# Editing an antibody Fv against a barstar domain protein

The target is a barstar (barnase inhibitor) domain-containing protein from Eubacteriales.

Target sequence: MKLLLLDMNEMESEEAVHNYLMEKLAFPDYYGKNLDALSDMLTDGAAGNVCVELVRCTALDAPVKKFEAKLETVLEDAAQTVEERDGKFYAVFAGFEPLEPSSMWG

Starting Fv, numbered sequentially along each chain: VH: QVQLVESGGGVVQPGGSLRLSCAASGFKFDVLDMHWVRQVPGKGLEWVAIIGGIVGSKYYADSVQGRFTISRDNSKKTLFLRMNSLRAEDTAVYYCAKNPNGRETMDYWGQGTLVTVSS VL: DIQMTQSPSTLSASVGDRVTITCRASQGIDDYLAWYQQKPGKAPKLLIYKASNLQSGVPSRFSGSGSGTEFTLTITSLQPEDFATYYCQQYYYGYTFGQGTKVEIK

Modelled complex:
Amino acid sequence: MKLLLLDMNEMESEEAVHNYLMEKLAFPDYYGKNLDALSDMLTDGAAGNVCVELVRCTALDAPVKKFEAKLETVLEDAAQTVEERDGKFYAVFAGFEPLEPSSMWG
Amino acid sequence: QVQLVESGGGVVQPGGSLRLSCAASGFKFDVLDMHWVRQVPGKGLEWVAIIGGIVGSKYYADSVQGRFTISRDNSKKTLFLRMNSLRAEDTAVYYCAKNPNGRETMDYWGQGTLVTVSS
Amino acid sequence: DIQMTQSPSTLSASVGDRVTITCRASQGIDDYLAWYQQKPGKAPKLLIYKASNLQSGVPSRFSGSGSGTEFTLTITSLQPEDFATYYCQQYYYGYTFGQGTKVEIK
């Protein structure tokens, strides 16, 4: 299973998040860089067998917080959809602080 | 079917130590986040700690930070809470709980194990 | 920490009544709120996640609403098995439970 850390504290914008996911999950060049496209990629198996761990932005007034909430909904819905089919996508969330690299890779 | 069974509760003196166990089955234990939540008899719920599945990240309530350690053994599908420097206010029923895939809401809980810290 | 305050602390109602429980957050939590039911001597049971989504297997007489700082759990036709204590819980930043609302059946 491929593990991807998505640390929202390192993200300047919504586009930065989409670029990161596209690169790390090797999405095709037609990836639309929007949440509907992301949902399709995750539920169609384009990423393969993957777990995304989302670390929430600790700055509650950061510009990305509203996008972060929408992104979490997409990750949650994709995980539910593929789990009903014995799917290959997992999403987990860290509630408080950015993870240290050693704890991320366990 | 998901099952979570806590054990290891008992009576301990202030300053003592105790390790709780939670035996898990019926879900992807090594992937999903696990929690400890406690409840003083006749009182409300208090979240204690979370441990991530794959990454194994750990977070604690301020009231237990530095005294309690959450851990997991994925080969035995067992969650642990090591409690050191116990205080009277740590007296509670301790529940383990799991998150479902892609959500942080505790969808399954164990039956709880009672810890009593008494002189 | 985000504090969660429930009201009322206790209520008495008859079978068939409409019951409303309120939960207030000390700061905005978007819709990252769950409701749990706990019967005496039992572990809590998840009822509602993400403020308004009914957990699988929960009767449709339960519903949740709200966003931001104010949230409501409603039982539209109280049944004898609904005698319990109800807790809200935020999971926007950390994990904080309300103090509970005990529903007593007359």

All structures and binding effects described here are computed predictions, and none has been measured.

## Heavy Tyr59Ile and Gly102Leu

What happens when isoleucine replaces a ring in CDR-H2 and leucine replaces a glycine in CDR-H3?

Result: The variant is predicted to bind worse, so the starting Fv remains the working design. Heavy Tyr59 lies against target Ala94, Phe96, Glu97 and Leu99 and hydrogen-bonds to the Glu97 backbone, while heavy Gly102 pairs backbone to backbone with target Ala91. The edited Fv cannot be placed reliably on the target, and either edit could be responsible.

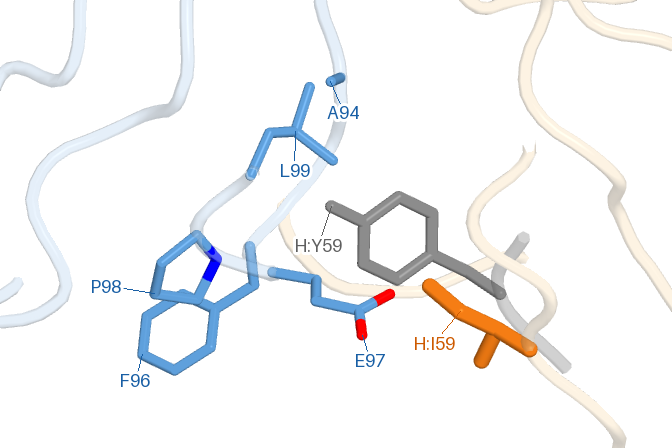
Heavy Tyr59Ile, with the old side chain in gray, the new one in orange, and target residues including Phe96, Glu97 and Leu99 in blue. Each close-up shows one of several predicted models, with close polar atoms joined by dashes; a bond that most other predictions lack is treated as absent in the text.

## Heavy Lys28Ser and light Gly94Pro

What do a shorter side chain in CDR-H1 and a stiffer backbone in CDR-L3 do together?

Result: Computed binding is about level, and neither edit is kept. Heavy Ser28 preserves the lysine's contact with target Tyr90 and adds a hydrogen bond to it. Light Pro94, like the glycine, only grazes target Phe96. Gains elsewhere may be offset by lost packing on target Leu99.

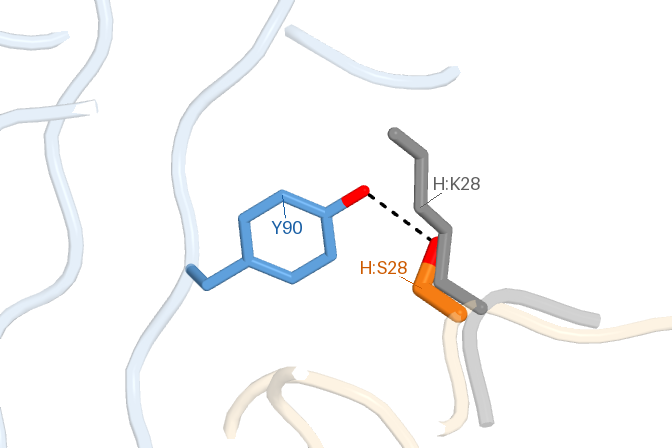
Heavy Lys28Ser beside target Tyr90.

## Heavy Gly52Leu

How does CDR-H2 respond to a leucine where it has no side chain?

Result: The variant ranks about the same and is set aside. The glycine has no stable contact, whereas leucine reaches target Glu53 and Val92. Heavy Val55 and Ser57 both lose target Leu99, however, so the edit seems to trade one patch of contact for another.

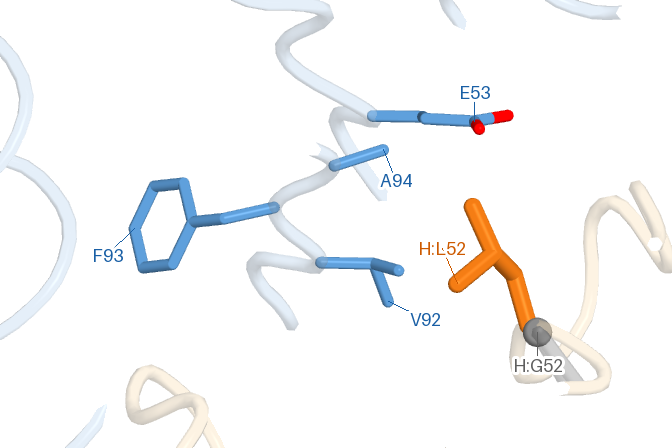
Heavy Gly52Leu with target Glu53, Val92, Phe93 and Ala94.

## Heavy Asn101Thr

Does it matter which small polar residue occupies this CDR-H3 position?

Result: Computed binding goes down sharply, and asparagine stays. Heavy Asn101 hydrogen-bonds to the backbone of target Phe89 and Ala91 and rests against Tyr90 between them. With threonine, no dependable binding arrangement emerges. An amide can both donate and accept hydrogen bonds along a strand, and the shorter, branched threonine probably cannot span the same partners.

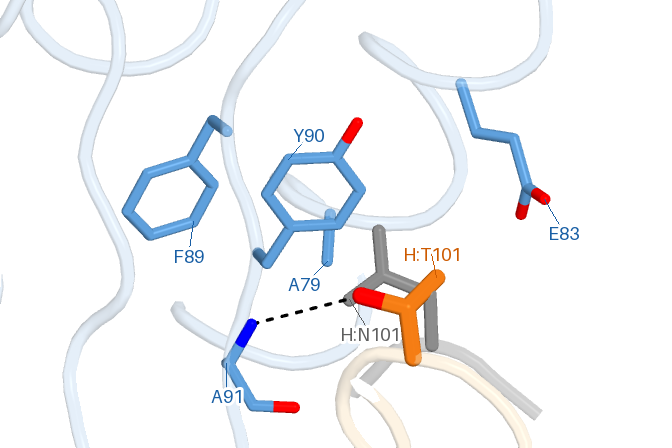
Heavy Asn101Thr near target Glu83, Phe89, Tyr90 and Ala91.

## Heavy Glu104Lys and light Asp30Glu

What follows from reversing a charge in CDR-H3 while lengthening an acid in CDR-L1?

Result: The variant is predicted to bind about as well, and the working design is unchanged. Heavy Glu104 forms a salt bridge with target Arg56. Lysine puts a like charge there instead but still packs against target Phe93. Light residue 30 has no lasting contact in either form. The salt bridge may therefore matter less than its appearance suggests.

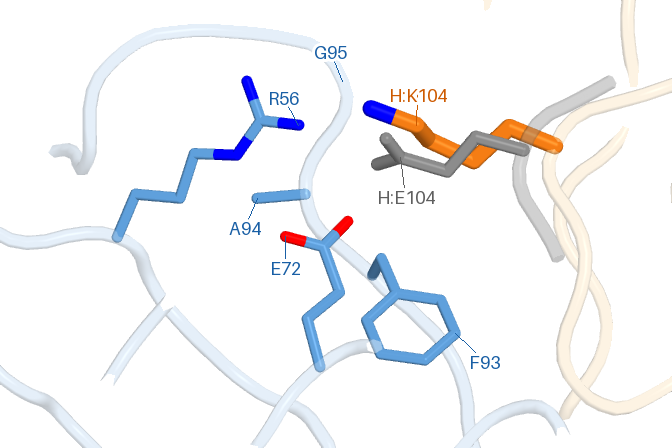
Heavy Glu104Lys with target Arg56, Glu72 and Phe93.

## Heavy Asp33Asn

What changes when an acid in CDR-H1 becomes an amide of similar size?

Result: This variant is expected to be a much stronger binder and becomes the working design. Aspartate only brushes target Val92 and Phe93, whereas asparagine hydrogen-bonds to the Phe93 backbone and packs against Phe96. The likely advantage is that an amide can donate to a backbone carbonyl and avoids burying a charge beside hydrophobic residues.

The Fv also shifts. Heavy Val31 gains target Cys51 and heavy Leu32 gains target Tyr90, while heavy Tyr59 gives up its hydrogen bond to target Glu97.

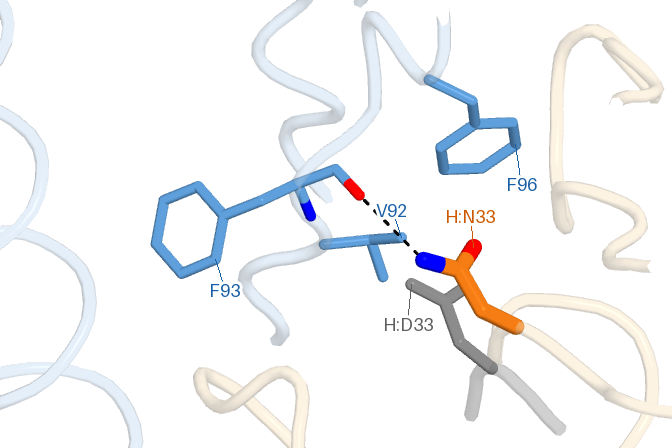
Heavy Asp33Asn beside target Val92, Phe93 and Phe96.

## Heavy Ile54His and Asn101Ile

Suppose CDR-H2 takes a polar ring and CDR-H3 a hydrophobic side chain: how does the design fare?

Result: It ranks far lower, and both edits are dropped. Heavy Ile54 sits against target Leu3, Cys51 and Glu53, but the variant's placement is too uncertain to describe new contacts. Isoleucine at heavy 101 cannot make asparagine's side-chain hydrogen bonds, a plausible cause, although the histidine may contribute.

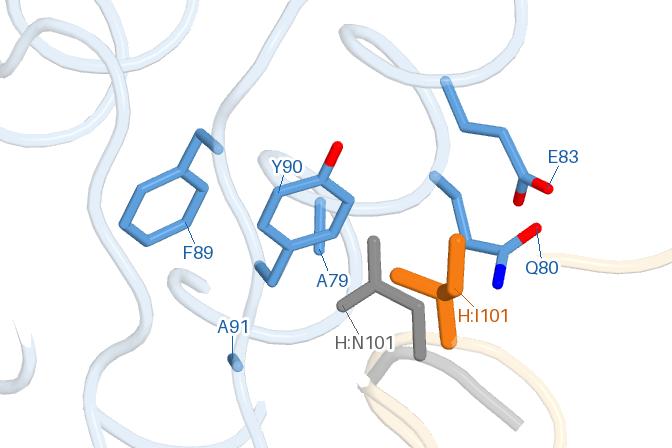
Heavy Asn101Ile with target Glu83, Phe89, Tyr90 and Ala91.

## Heavy Gly53Pro and Ile54Val

What comes of stiffening CDR-H2 and trimming the next side chain?

Result: Computed binding goes up, and both edits enter the working design. Heavy Gly53 hardly meets target Glu53, while proline packs against target Cys51 and Val92. Heavy Val54 keeps the backbone hydrogen bond to target Glu53 and exchanges Leu3 and Cys51 for Leu5. As the Fv resettles, heavy Ser57 also hydrogen-bonds to target Glu53. Proline may hold the loop in a shape that suits these largely hydrophobic strands, but the two edits cannot be credited separately.

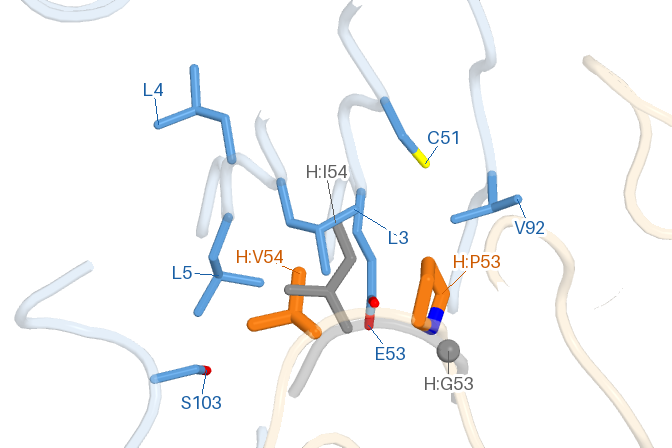
Heavy Gly53Pro and Ile54Val among target Leu3, Leu5, Cys51, Glu53 and Val92.

## Heavy Val55Leu and Glu104Gln

How do a larger hydrophobic residue in CDR-H2 and a neutralized acid in CDR-H3 combine?

Result: The pair is predicted to bind worse and is not kept. Heavy Leu55 reaches target Leu5, where valine has no regular partner. Heavy Gln104 stays against target Phe93 but loses the salt bridge to Arg56. Since the earlier variant with lysine at heavy 104 holds level, the lost bridge is a doubtful explanation.

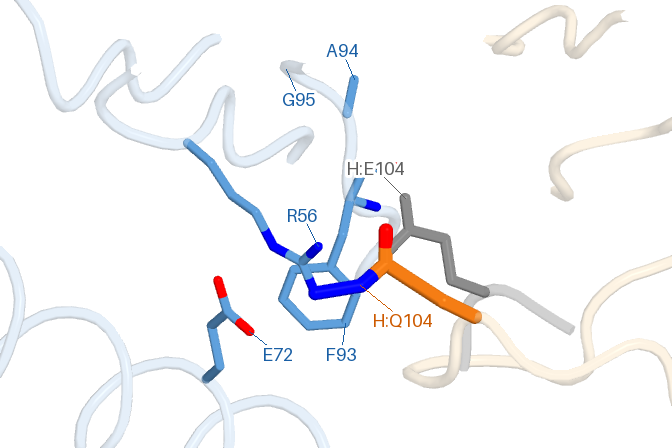
Heavy Glu104Gln near target Arg56, Glu72 and Phe93.

## Heavy Val31Leu and Gly56Arg

What does extra bulk in both CDR-H1 and CDR-H2 do?

Result: The variant ranks lower, leaving the working design as it is. Heavy Val31 touches target Cys51 and Tyr90; leucine keeps Tyr90 but swaps Cys51 for Met1. At heavy 56, glycine makes no steady contact and arginine merely skims target Leu5. A poorer fit at 31 or the loss of glycine's flexibility could each explain the drop.

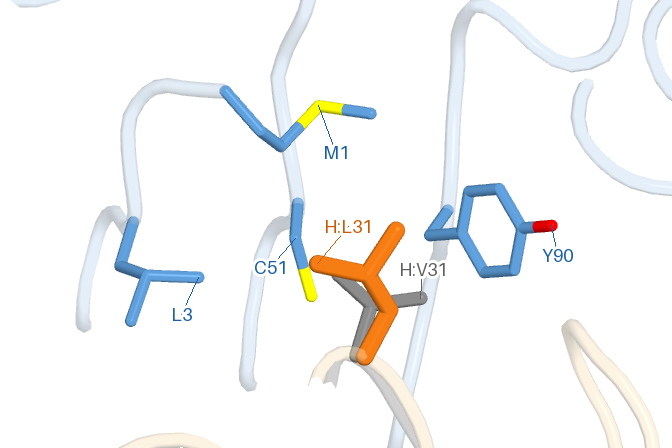
Heavy Val31Leu with target Met1, Leu3, Cys51 and Tyr90.

## Heavy Lys28Trp and Pro53Phe

What if those same two loops each receive an aromatic side chain?

Result: The expectation is a weaker binder, and neither edit is adopted. Heavy Trp28 makes only glancing contact with target Lys88 and Tyr90, whereas lysine packs against Tyr90. Heavy Phe53 retains proline's partners, target Cys51 and Val92, and its backbone bonds to Glu100. Elsewhere, heavy Asn33 loses target Val92 and heavy Asn101 loses its hydrogen bond to target Glu83, suggesting that the added bulk disturbs the surrounding fit.

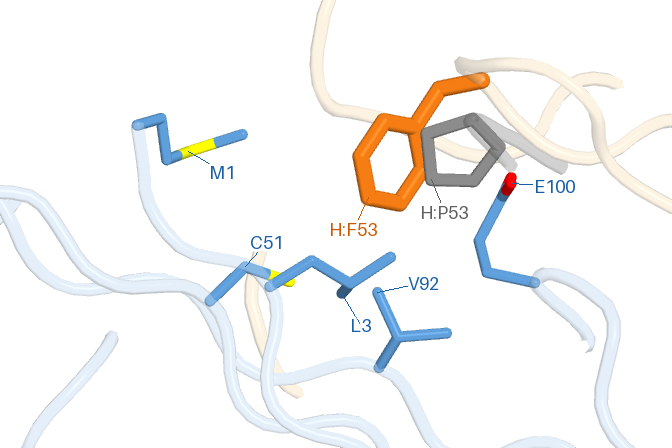
Heavy Pro53Phe near target Cys51, Val92 and Glu100, with the old binder overlaid on the new pose.

## Heavy Asn101Glu and Gly102Val

How does CDR-H3 fare with an acid and a branched side chain next to each other?

Result: Computed binding goes down, so both original residues stay. Heavy Val102 keeps the backbone pairing with target Ala91 and adds packing against Glu76, Ala91 and Phe93. Heavy Glu101 still touches target Tyr90 but lacks asparagine's hydrogen bonds to Glu83, Phe89 and Ala91. A carboxylate cannot donate hydrogen bonds, and that loss may outweigh the new packing, though neither edit is tested alone.

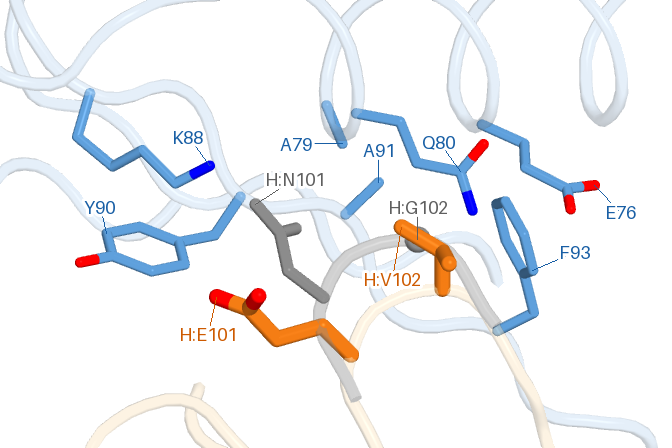
Heavy Asn101Glu and Gly102Val with target Glu76, Tyr90, Ala91 and Phe93.

## Heavy Glu104Pro and light Tyr93Asp

What is the effect of a proline in CDR-H3 together with an acid in CDR-L3?

Result: The variant is predicted to bind far worse and is discarded. Heavy Pro104 keeps contact with target Phe93 without the salt bridge to Arg56. Light Tyr93 rests on target Thr58, while aspartate scarcely reaches target Phe96. These changes do not readily explain so large a drop. Proline may strain the loop, or the new acid may be poorly accommodated.

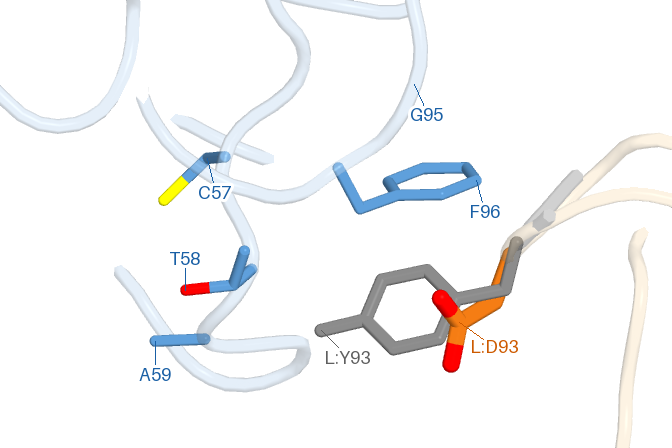
Light Tyr93Asp near target Thr58, Gly95 and Phe96.

## Light Tyr32Arg and Tyr95Glu

What happens when tyrosines in CDR-L1 and CDR-L3 give way to charged residues?

Result: The ranking is about unchanged, and the working design keeps both tyrosines. Light Tyr32 packs against target Arg56 and Glu72 and hydrogen-bonds to the latter, and light Tyr95 lies on target Phe96. Their replacements make only faint contact. The Fv shifts and light Tyr93 picks up target Glu97, suggesting that the light chain has more than one workable arrangement.

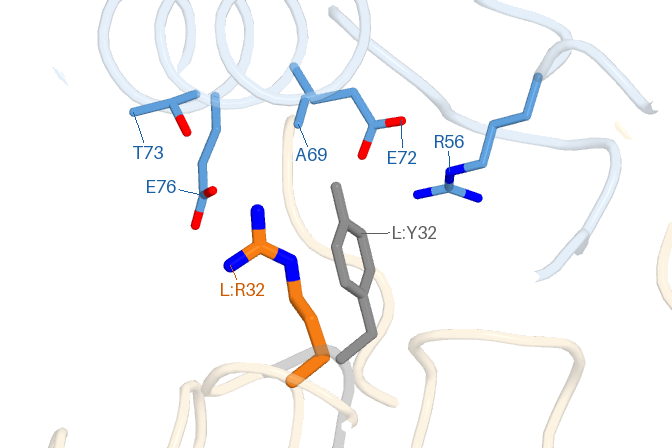
Light Tyr32Arg with target Arg56, Glu72 and Glu76.

## Heavy Val55Leu

What does this CDR-H2 leucine do on its own?

Result: Alone, it ranks lower and is not retained. Leucine again reaches target Leu5, which valine does not, but heavy Asn101 loses its hydrogen bond to target Glu83. That distant loss may contribute, though it does not appear when Val55Leu is paired with Glu104Gln. The leucine could account for that pair's decline, but the contacts leave the reason unclear.

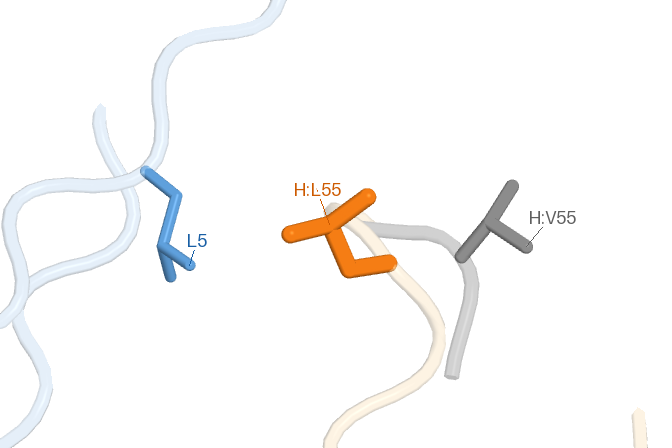
Heavy Val55Leu beside target Leu5.

## Heavy Gly56Leu and Asn101Pro

How does the design respond to leucine in CDR-H2 and proline in CDR-H3?

Result: It is expected to be a much weaker binder, and the working design stands. The variant yields no trustworthy model of the complex. Heavy Gly56 has no stable contact to lose, whereas proline at heavy 101 removes the amide that bonds to target Glu83, Phe89 and Ala91. That loss fits the other variants at 101, although the leucine may add to it.

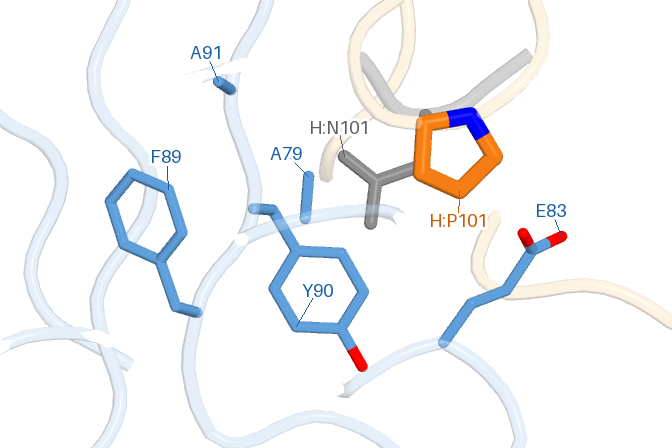
Heavy Asn101Pro near target Glu83, Phe89, Tyr90 and Ala91.

## Heavy Val55Leu and light Tyr93Ser

What happens when the CDR-H2 leucine is paired with a small polar residue in CDR-L3?

Result: Computed binding goes up, and both edits join the working design. Heavy Leu55 again adds contact with target Leu5. Light Ser93 gives up tyrosine's contact with target Thr58, hydrogen-bonds to the Glu97 backbone and packs against Glu97 and Leu99. The Fv moves, so light Tyr32 leaves target Arg56 and Glu72, while light Ile2 meets target Leu99 and light Tyr92 meets target Glu97.

Because Val55Leu alone ranks lower, the gain points to serine, at least alongside this leucine. Its small size probably lets the light chain settle against the target loop.

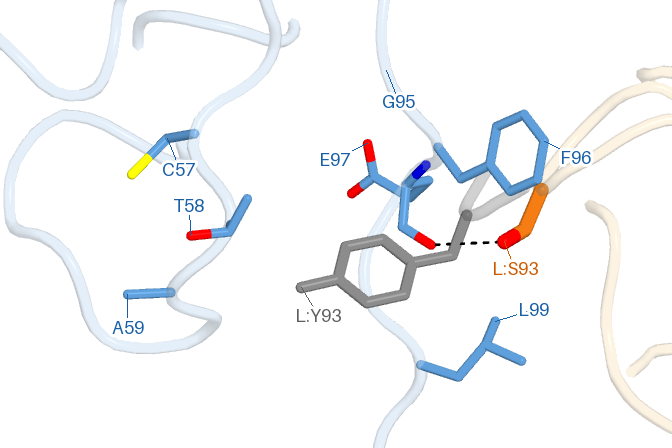
Light Tyr93Ser with target Thr58, Phe96, Glu97 and Leu99.

## The final design and what this target wants

The best design overall carries heavy Asp33Asn, Gly53Pro, Ile54Val and Val55Leu with light Tyr93Ser, and is predicted to bind far better than the starting Fv.

Final sequence: VH: QVQLVESGGGVVQPGGSLRLSCAASGFKFDVLNMHWVRQVPGKGLEWVAIIGPVLGSKYYADSVQGRFTISRDNSKKTLFLRMNSLRAEDTAVYYCAKNPNGRETMDYWGQGTLVTVSS VL: DIQMTQSPSTLSASVGDRVTITCRASQGIDDYLAWYQQKPGKAPKLLIYKASNLQSGVPSRFSGSGSGTEFTLTITSLQPEDFATYYCQQYYSGYTFGQGTKVEIK

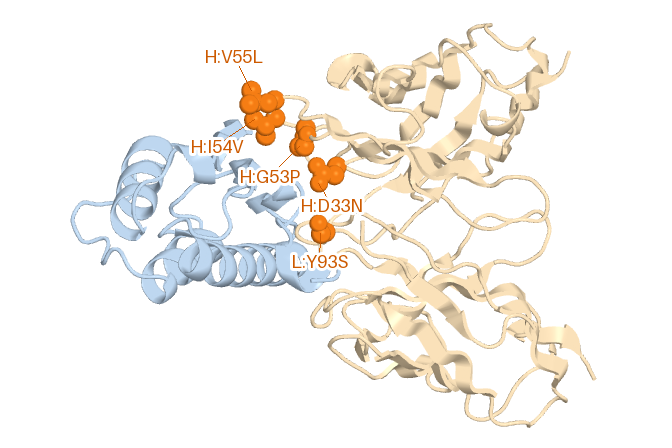
The whole final complex, with the target in pale blue, the binder in pale orange and side chains that differ from the start as orange spheres.

Above all, the predictions favor neutral amides that hydrogen-bond to the backbone of the target strand from Phe89 to Phe93. Heavy Asn33 and Asn101 fill that role, each supported by a single edit with a large effect, and heavy Gly102 adds backbone pairing with target Ala91.

Around these anchors, they favor compact hydrophobic residues: heavy Val31 against target Met1, Cys51 and Tyr90, and the heavy Pro53 and Val54 pair against target Val92, Leu3 and Leu5. At light 93 they favor a small, neutral hydrogen-bonding residue facing target Glu97 and Leu99. Heavy Trp47, heavy Tyr59 and light Tyr95 surround target Phe96 with aromatic rings, though none is shown to be essential.

The predictions argue against replacing heavy Asn101 or restoring the acid at heavy 33. Less certainly, since the edits come in pairs, they disfavor added bulk at heavy 28, 31, 53 and 56, and proline at heavy 104 combined with aspartate at light 93. A single contact is a poor guide to predicted binding: the salt bridge to target Arg56 appears dispensable, while heavy Leu55 adds packing yet ranks lower on its own.